Substitutions in a nanobody designed against an ArsR family regulator

The target was an ArsR family transcriptional regulator from Nitrososphaerota, possibly a single domain of it, and the binder was a 118-residue nanobody (VHH).

Target sequence: MIISSHKLKQAILSALADEEIVKILNCSMYRAIPVNNIIKECNIPHTTAYRKINWLLDKGLLLIDKIQITSDGKKYSLVRSVLKSLHVRYEYNNLIVEAEYNLDAAEKLTERFLSLK

Starting nanobody: QVQLVESGGGLVQAGGSLRLSCAASGFTFSNYEMAWFRRAPGKEREFVAAILKNDVATFYTDSVKGRFTISRDHAKNTVSLQMNSLRPEDTAVYYCATTKSGEDATYWGQGTRVTVSA

A model of the two together, with the target as the first chain:
Amino acid sequence: MIISSHKLKQAILSALADEEIVKILNCSMYRAIPVNNIIKECNIPHTTAYRKINWLLDKGLLLIDKIQITSDGKKYSLVRSVLKSLHVRYEYNNLIVEAEYNLDAAEKLTERFLSLK
Amino acid sequence: QVQLVESGGGLVQAGGSLRLSCAASGFTFSNYEMAWFRRAPGKEREFVAAILKNDVATFYTDSVKGRFTISRDHAKNTVSLQMNSLRPEDTAVYYCATTKSGEDATYWGQGTRVTVSA
Repeated sequence: MIISSHKLKQAILSALADEEIVKILNCSMYRAIPVNNIIKECNIPHTTAYRKINWLLDKGLLLIDKIQITSDGKKYSLVRSVLKSLHVRYEYNNLIVEAEYNLDAAEKLTERFLSLK
Repeated sequence: QVQLVESGGGLVQAGGSLRLSCAASGFTFSNYEMAWFRRAPGKEREFVAAILKNDVATFYTDSVKGRFTISRDHAKNTVSLQMNSLRPEDTAVYYCATTKSGEDATYWGQGTRVTVSA
């Protein structure tokens, strides 16, 4: 699918230019993963990781796949990358961004809608 | 206060088109994932289409792919479902729904009835 939104294209390019954000996206591409596990696997300082994950959630490049509640009532989020792959071309003074959806993310979104009251 | 109001339902012949609209209030619409669900008589609610935060992606159930298009107008805080090549099996009450990433709650509209006659 070709991305037509200039705002979204800018967000995607900003994400790809950030090595820590790319690591976060890679960690969350193939499975829903707790935020704390991303921090551990990506070796990113805690405050930096939370800021960048929140930025990705705000831009819609991550989604909350599931919210779990521990036995003592604490909540934690499992996140998933929305996009599976990106193809970027710069041709004739034109920026073209093509994307493929993460199909598992679509299925999980449906389950989240149906499981919430 | 999140509020969703659907409109655009009605009676249409098979092969016809309808455009459903969902007006949203009480939030900045671009921050919410939006979806259309439908409930056919005697069945459970089923997913139809979704549009993610900032319009980053759209998703459709297989039976409507190529016939239905979800879109969002950020200036009007509305999400629309353009339904083309309608079939009798598309007959249902259509619901607009939203959840914000990270929230525990789904907000539903009251629904709008679509009837497709043979």

Residues are numbered sequentially along each chain, without an antibody numbering scheme. All structures and outcomes were computed, so statements about binding reflect predicted interface quality and have no experimental support.

The starting nanobody gathered A35 of CDR1, framework F37, and A97, T99 and T106 of CDR3 around F113 on a target helix, with framework F47 against target T110. In CDR2, K53 and N54 hydrogen-bonded to the target backbone from L57 to K59, while L52, V56, A57 and F59 covered a largely nonpolar patch that included target L8, V82, Y101 and A106. Binder E33 and D104 formed salt bridges with target R112 and K75, respectively. Each candidate was made from, and compared with, the best design so far, called the parent. All substitutions were in the nanobody.

1. F59N replaced the CDR2 ring that lay against target Y101 and A106 with a small polar amide. The candidate ranked lower than the parent. It could not be placed reliably on the target, so its contacts were unknown, but the loss of aromatic packing was a plausible cause.

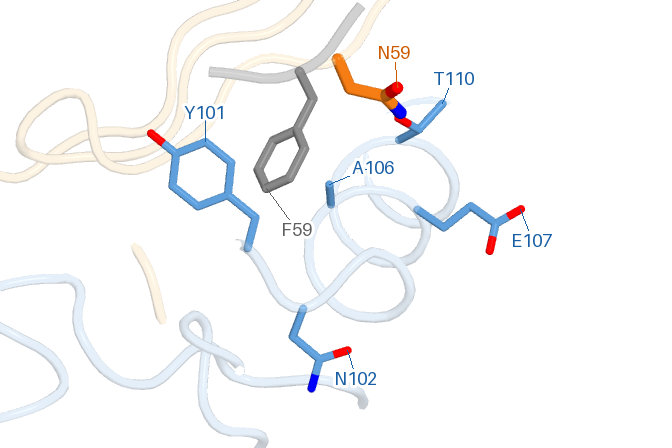
F59N near target Y101, A106 and T110, with the old side chain in gray, the new one in orange and target residues in blue. In every panel, a dashed line is a polar contact in that particular model; the text counts only contacts that most of the models share.

2. S101V altered a CDR3 serine that only grazed target I64 and R112. Predicted affinity was essentially unchanged, and the parent was kept. The valine rested on target I64, and hydrogen bonds appeared from the binder's G102 backbone to target K75 and from binder T106 to the backbone of target F113. These added contacts brought no clear advantage.

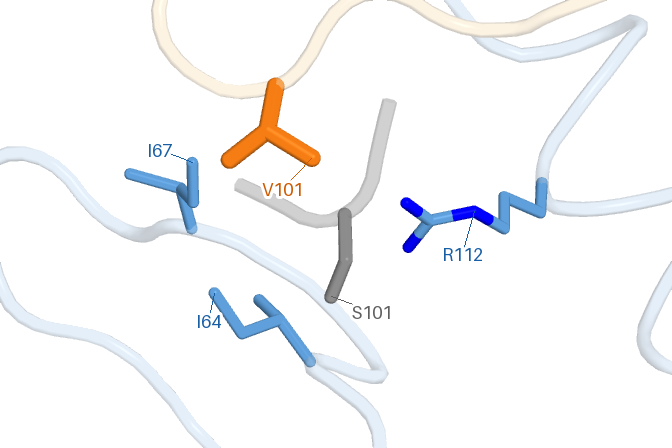
S101V beside target I64, I67 and R112, with the old binder laid onto the new pose.

3. E33G removed the CDR1 carboxylate paired with target R112, while K53P replaced a CDR2 lysine that touched target D58 and hydrogen-bonded to the backbone of L57. This candidate was predicted to bind worse. No dependable pose emerged. Glycine loosens a backbone and proline constrains it, so either could have disturbed a loop besides removing contacts.

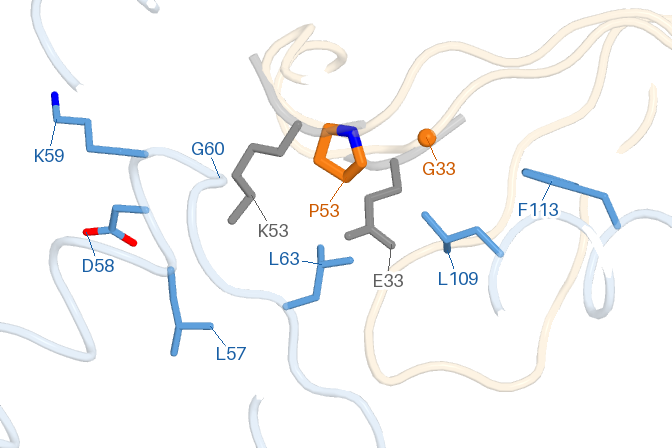
K53P and E33G with target L57, D58, L63, L109 and F113.

4. A35F put a large ring in place of the CDR1 methyl group touching target F113. The candidate ranked about level with the parent and was not retained. F35 still met that target ring, as did binder W108, and binder F59 reached target L103. The site apparently had room for nonpolar bulk without rewarding it.

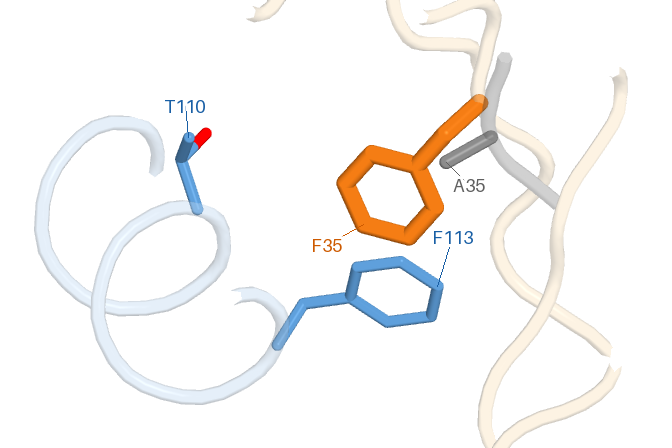
A35F next to target T110 and F113.

5. D104E lengthened the CDR3 acid that formed a salt bridge with target K75. The substitution was predicted to leave the stability of the complex much as it was, and the parent stayed. The glutamate lost the bridge and merely brushed target L116, suggesting that this charge pair contributed little in the starting design.

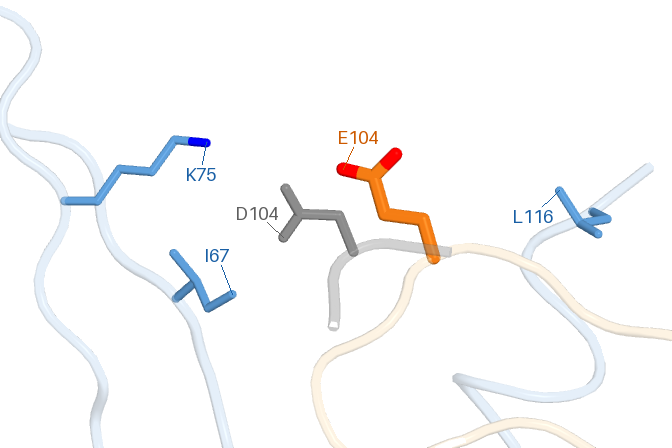
D104E with target I67, K75 and L116.

6. F59Y added a hydroxyl to the ring on target Y101 and A106, and S101L enlarged the serine at the edge of target I64 and R112. Predicted binding stayed about the same, so neither was carried forward. Binder Y59 lay against target Y101, L103 and L109, and the new leucine against L63 and I64. Keeping an aromatic ring at position 59 probably preserved the useful packing there.

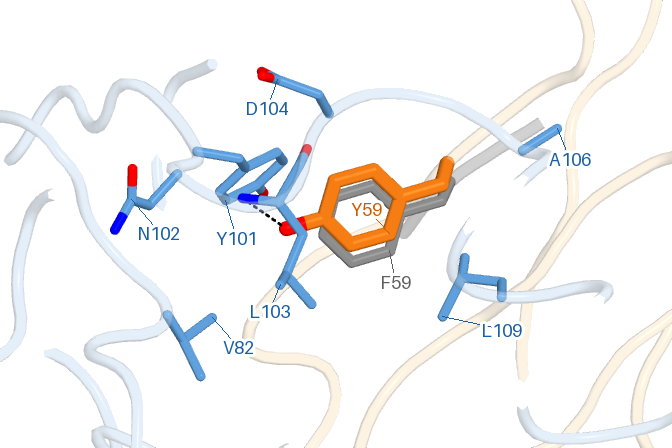
F59Y among target V82, Y101, L103, A106 and L109.

7. S101R gave a positive charge to the position skimming target I64 and R112, and T106I replaced the CDR3 threonine resting on target F113 and L116. The ranking hardly moved, leaving the parent in place. The arginine reached target L57 and hydrogen-bonded to the backbone of target N54. Isoleucine kept the threonine's partners, perhaps because the two share a branched shape.

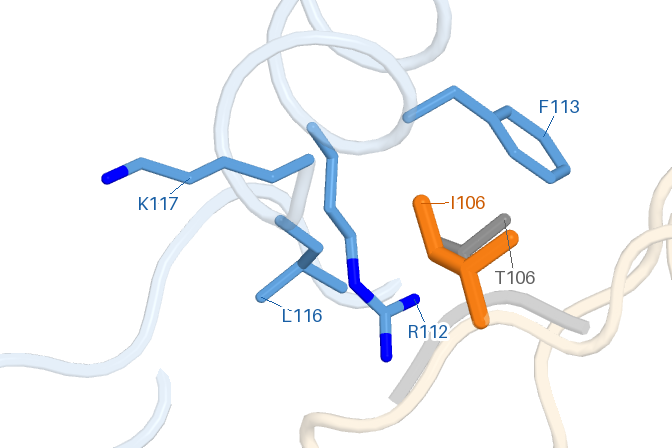
T106I beside target R112, F113, L116 and K117.

8. L52G stripped away the CDR2 side chain contacting target V82 and L109, while T106D put an acid where threonine met target F113 and L116. Predicted affinity decreased, and the binder's placement was uncertain. Lost hydrophobic packing or a charge against nonpolar residues could each have been responsible.

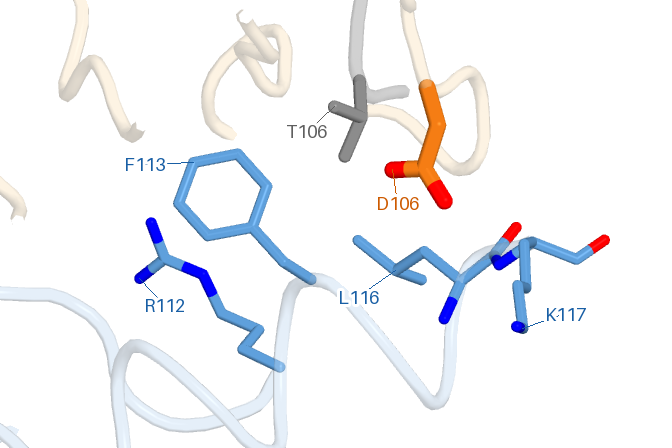
T106D with target R112, F113, L116 and K117.

9. T99L and G102R changed CDR3 together. The threonine had touched target F113, while the glycine had made only glancing contact with target I64, I67 and R112. The pair was predicted to stabilize the complex greatly, and this candidate became the parent. Binder L99 packed against target R112 and F113, while binder R102 formed a salt bridge with target D58, lay along L57 and hydrogen-bonded to target N54. Nearby, binder S101 now hydrogen-bonded to target R112 through both backbone and side chain, and binder E33 reached target L63, although binder L52 left target L109. Fuller nonpolar packing and a complementary charge were likely contributors, but neither substitution was tested alone.

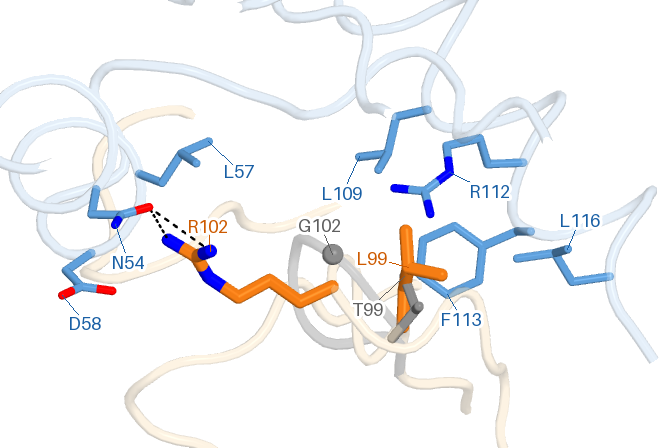
G102R and T99L with target N54, L57, D58, R112 and F113.

10. E33A shortened the glutamate that now lay against target L63, L109 and F113, and A57R replaced the CDR2 alanine on target Y101. The candidate ranked far lower than its parent and gave no trustworthy pose. Alanine may have left a gap, or arginine may have been too large and polar for the patch around target Y101.

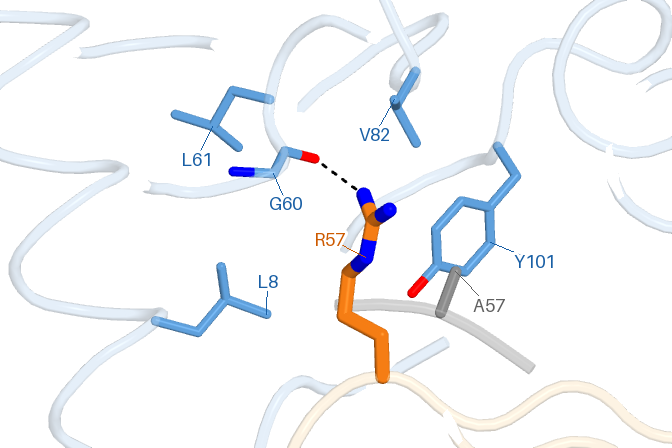
A57R near target L8, G60, V82 and Y101.

11. F29S exchanged a CDR1 phenylalanine that had no consistent target contact for a small polar residue. Predicted affinity increased, and the substitution joined T99L and G102R in the parent. The serine also stayed clear of the target, and binder K53 lost its packing against target D58. The contacts did not explain the gain, though an indirect effect on loop shape was possible.

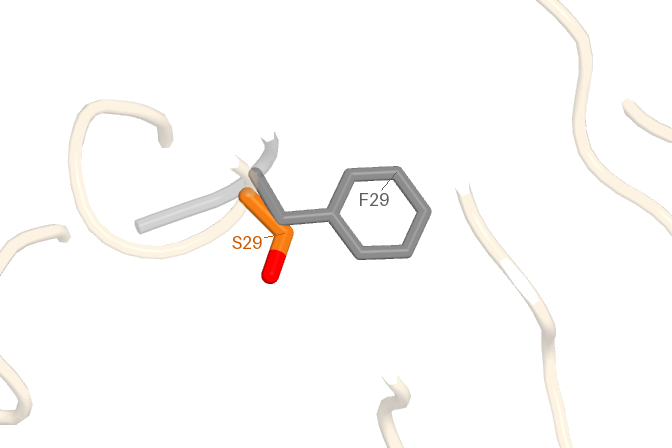
F29S, with no target residue close enough to be drawn.

12. D104G removed an aspartate that, in this parent, paired with target R112 and touched I67 and L116. The substitution was predicted to destabilize the complex. Glycine scarcely reached target I67, and the backbone of binder S101 lost its hydrogen bond to target R112, which paired with binder E33 instead. The acid seemed to matter more here than in candidate 5, when the parent's salt bridge had involved target K75.

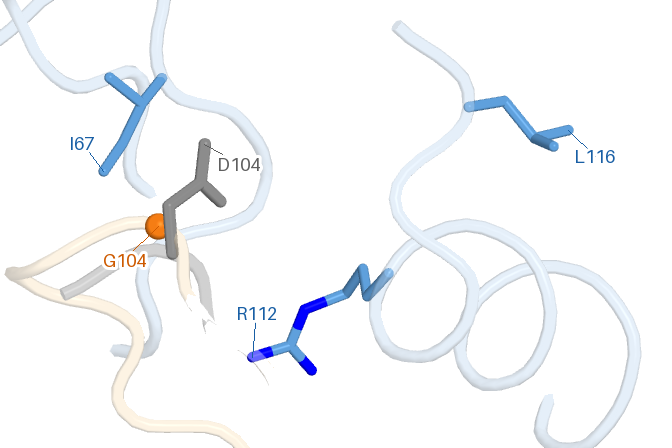
D104G beside target I67, R112 and L116.

13. F59I replaced the ring on target Y101, L103 and A106, while S101W replaced the serine hydrogen-bonded to target R112. The result was predicted to bind far worse. Isoleucine touched only target A105 and A106, and tryptophan lay against target L57 and I64 without the serine's bonds. Both the missing ring and the missing hydrogen bonds could have contributed.

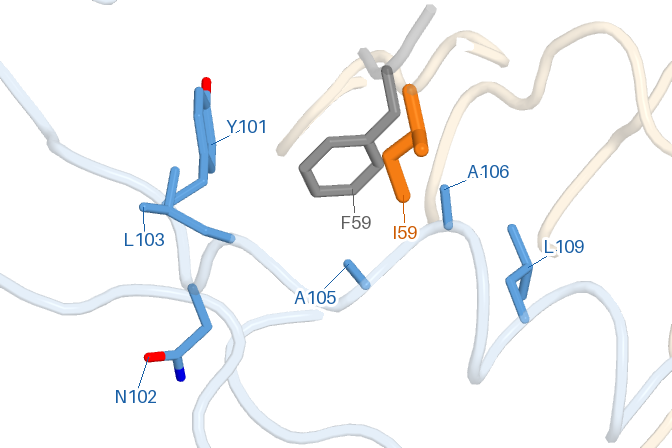
F59I among target Y101, L103, A105 and A106.

14. N54Y and D55G altered neighbors in CDR2, where the asparagine hydrogen-bonded to the backbone of target D58 and K59 and the aspartate only brushed target L8. Predicted affinity decreased sharply. Tyrosine leaned on target K59 without those bonds, and glycine made no lasting contact. A short amide probably suited the exposed backbone better than a bulky ring, although added flexibility from glycine could not be excluded.

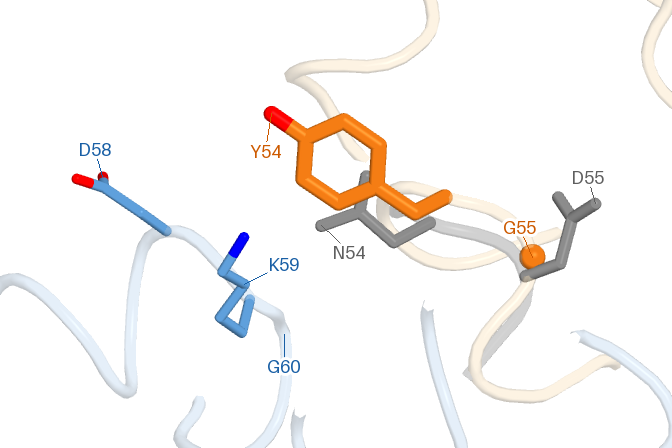
N54Y and D55G near target D58, K59 and G60.

15. R102Y put an aromatic residue in place of the CDR3 arginine that lay along target L57 and paired with D58. This candidate ranked lower. The tyrosine contacted target I64 instead, giving up both of the arginine's partners. As a single substitution, it supported the inference that a long, positive side chain was useful here.

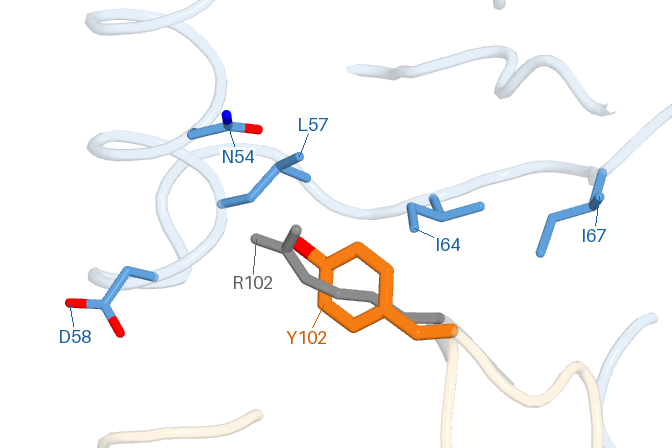
R102Y with target N54, L57, D58 and I64.

16. S101R was tried again, now alone and in place of a serine hydrogen-bonded to target R112. The candidate was predicted to bind worse. The arginine packed against target L63 and I64 and bonded to the I64 backbone, but it brought a like charge close to target R112, and binder R102 lost its salt bridge with target D58. The same substitution had been tolerated in candidate 7, probably because that parent had neither the serine's bonds nor this bridge to lose.

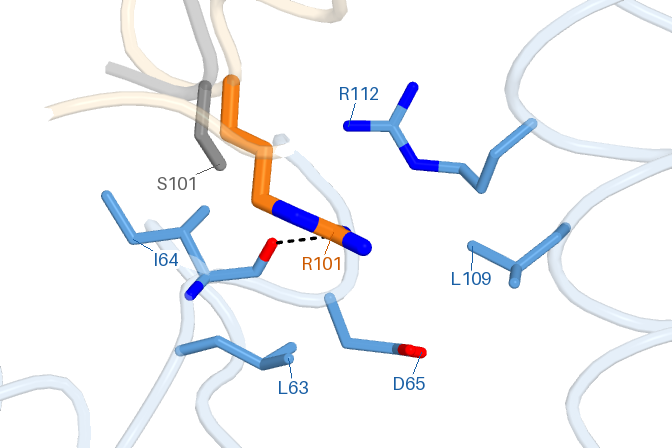
S101R beside target L63, I64, D65 and R112.

17. A57V enlarged the alanine on target Y101, and F59V shrank the residue spanning target Y101, L103 and A106. Together they were predicted to destabilize the complex. Binder V57 kept its partner, but V59 lay against target A106, E107 and T110, away from Y101 and L103. The result fitted a preference for a ring at position 59, though the effect of A57V was not separated.

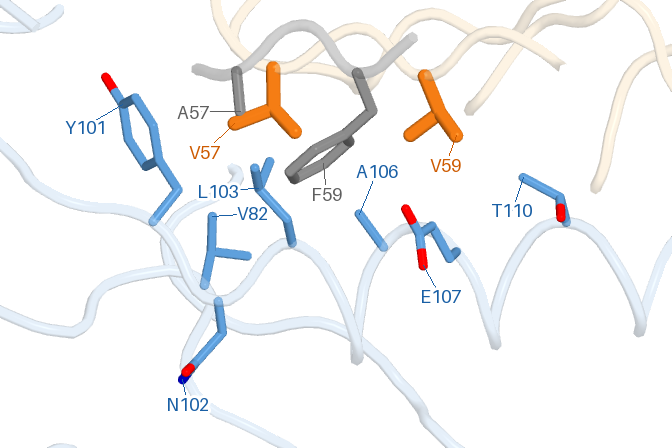
F59V and A57V with target Y101, L103, A106, E107 and T110.

18. D55M replaced the aspartate at the fringe of target L8, and T106F replaced the threonine on target F113 and L116. The candidate ranked far lower. Methionine spread over target L8, G60, V82 and Y101, and phenylalanine added target R112, but binder E33, F37 and V56 lost touch with target L63, T110 and G60, respectively. The added bulk may have displaced neighbors that already fitted well.

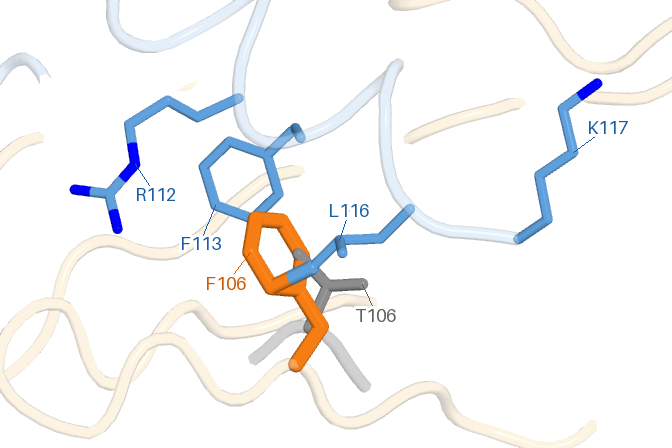
T106F next to target R112, F113, L116 and K117.

19. A35R introduced a long, charged side chain where alanine touched target F113. Predicted affinity decreased greatly. The arginine packed against target L109 and F113 and hydrogen-bonded to T110 and the A106 backbone, but binder E33 lost packing and binder S101 lost a hydrogen bond to target R112. Since phenylalanine had been tolerated here, albeit in an earlier parent, burying a charge seemed a likelier problem than size alone.

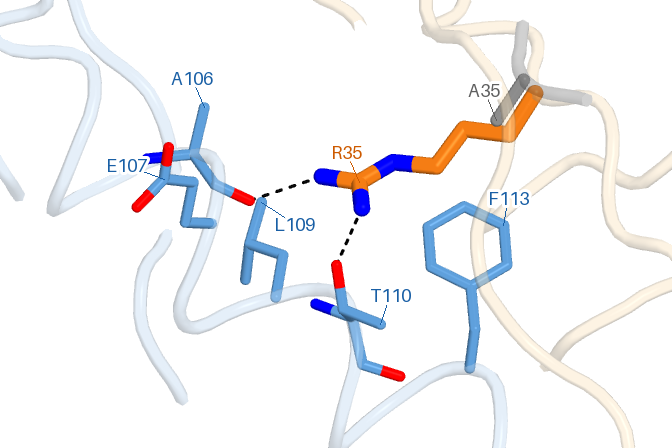
A35R among target A106, L109, T110 and F113.

The best design overall was candidate 11, carrying F29S, T99L and G102R. It ranked far higher than the starting nanobody, and its interface was predicted with moderate confidence.

Final nanobody: QVQLVESGGGLVQAGGSLRLSCAASGFTSSNYEMAWFRRAPGKEREFVAAILKNDVATFYTDSVKGRFTISRDHAKNTVSLQMNSLRPEDTAVYYCATLKSREDATYWGQGTRVTVSA

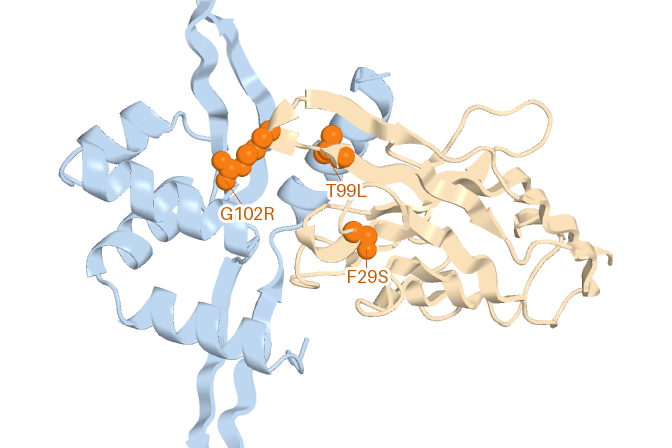
The whole final complex, with the target in pale blue, the binder in pale orange and the side chains changed by F29S, T99L and G102R as orange spheres.

Against this target, the predictions favored a largely nonpolar surface around target F113, supplied by binder A35, F37, A97, L99 and T106, with E33 packed alongside. Next to it, they favored specific polar partners in CDR3: arginine at 102 for target D58, and a small hydrogen-bonding serine at 101 and an aspartate at 104 for target R112. In CDR2, they favored an aromatic residue at 59 against target Y101 and, on the evidence of a paired substitution, asparagine at 54 against the target backbone. Serine at 29 was also preferred, though it lay outside the interface.

The predictions argued against arginine at binder position 35, a nonaromatic residue at 59, and large residues at 101 once its hydrogen bonds had formed. Trimming binder E33 or L52, or placing an acid or a ring at 106, also fared poorly, but these were tried only alongside other substitutions. Extra contacts were not enough to raise predicted affinity, particularly when they came at the expense of existing packing, hydrogen bonds or charge pairs.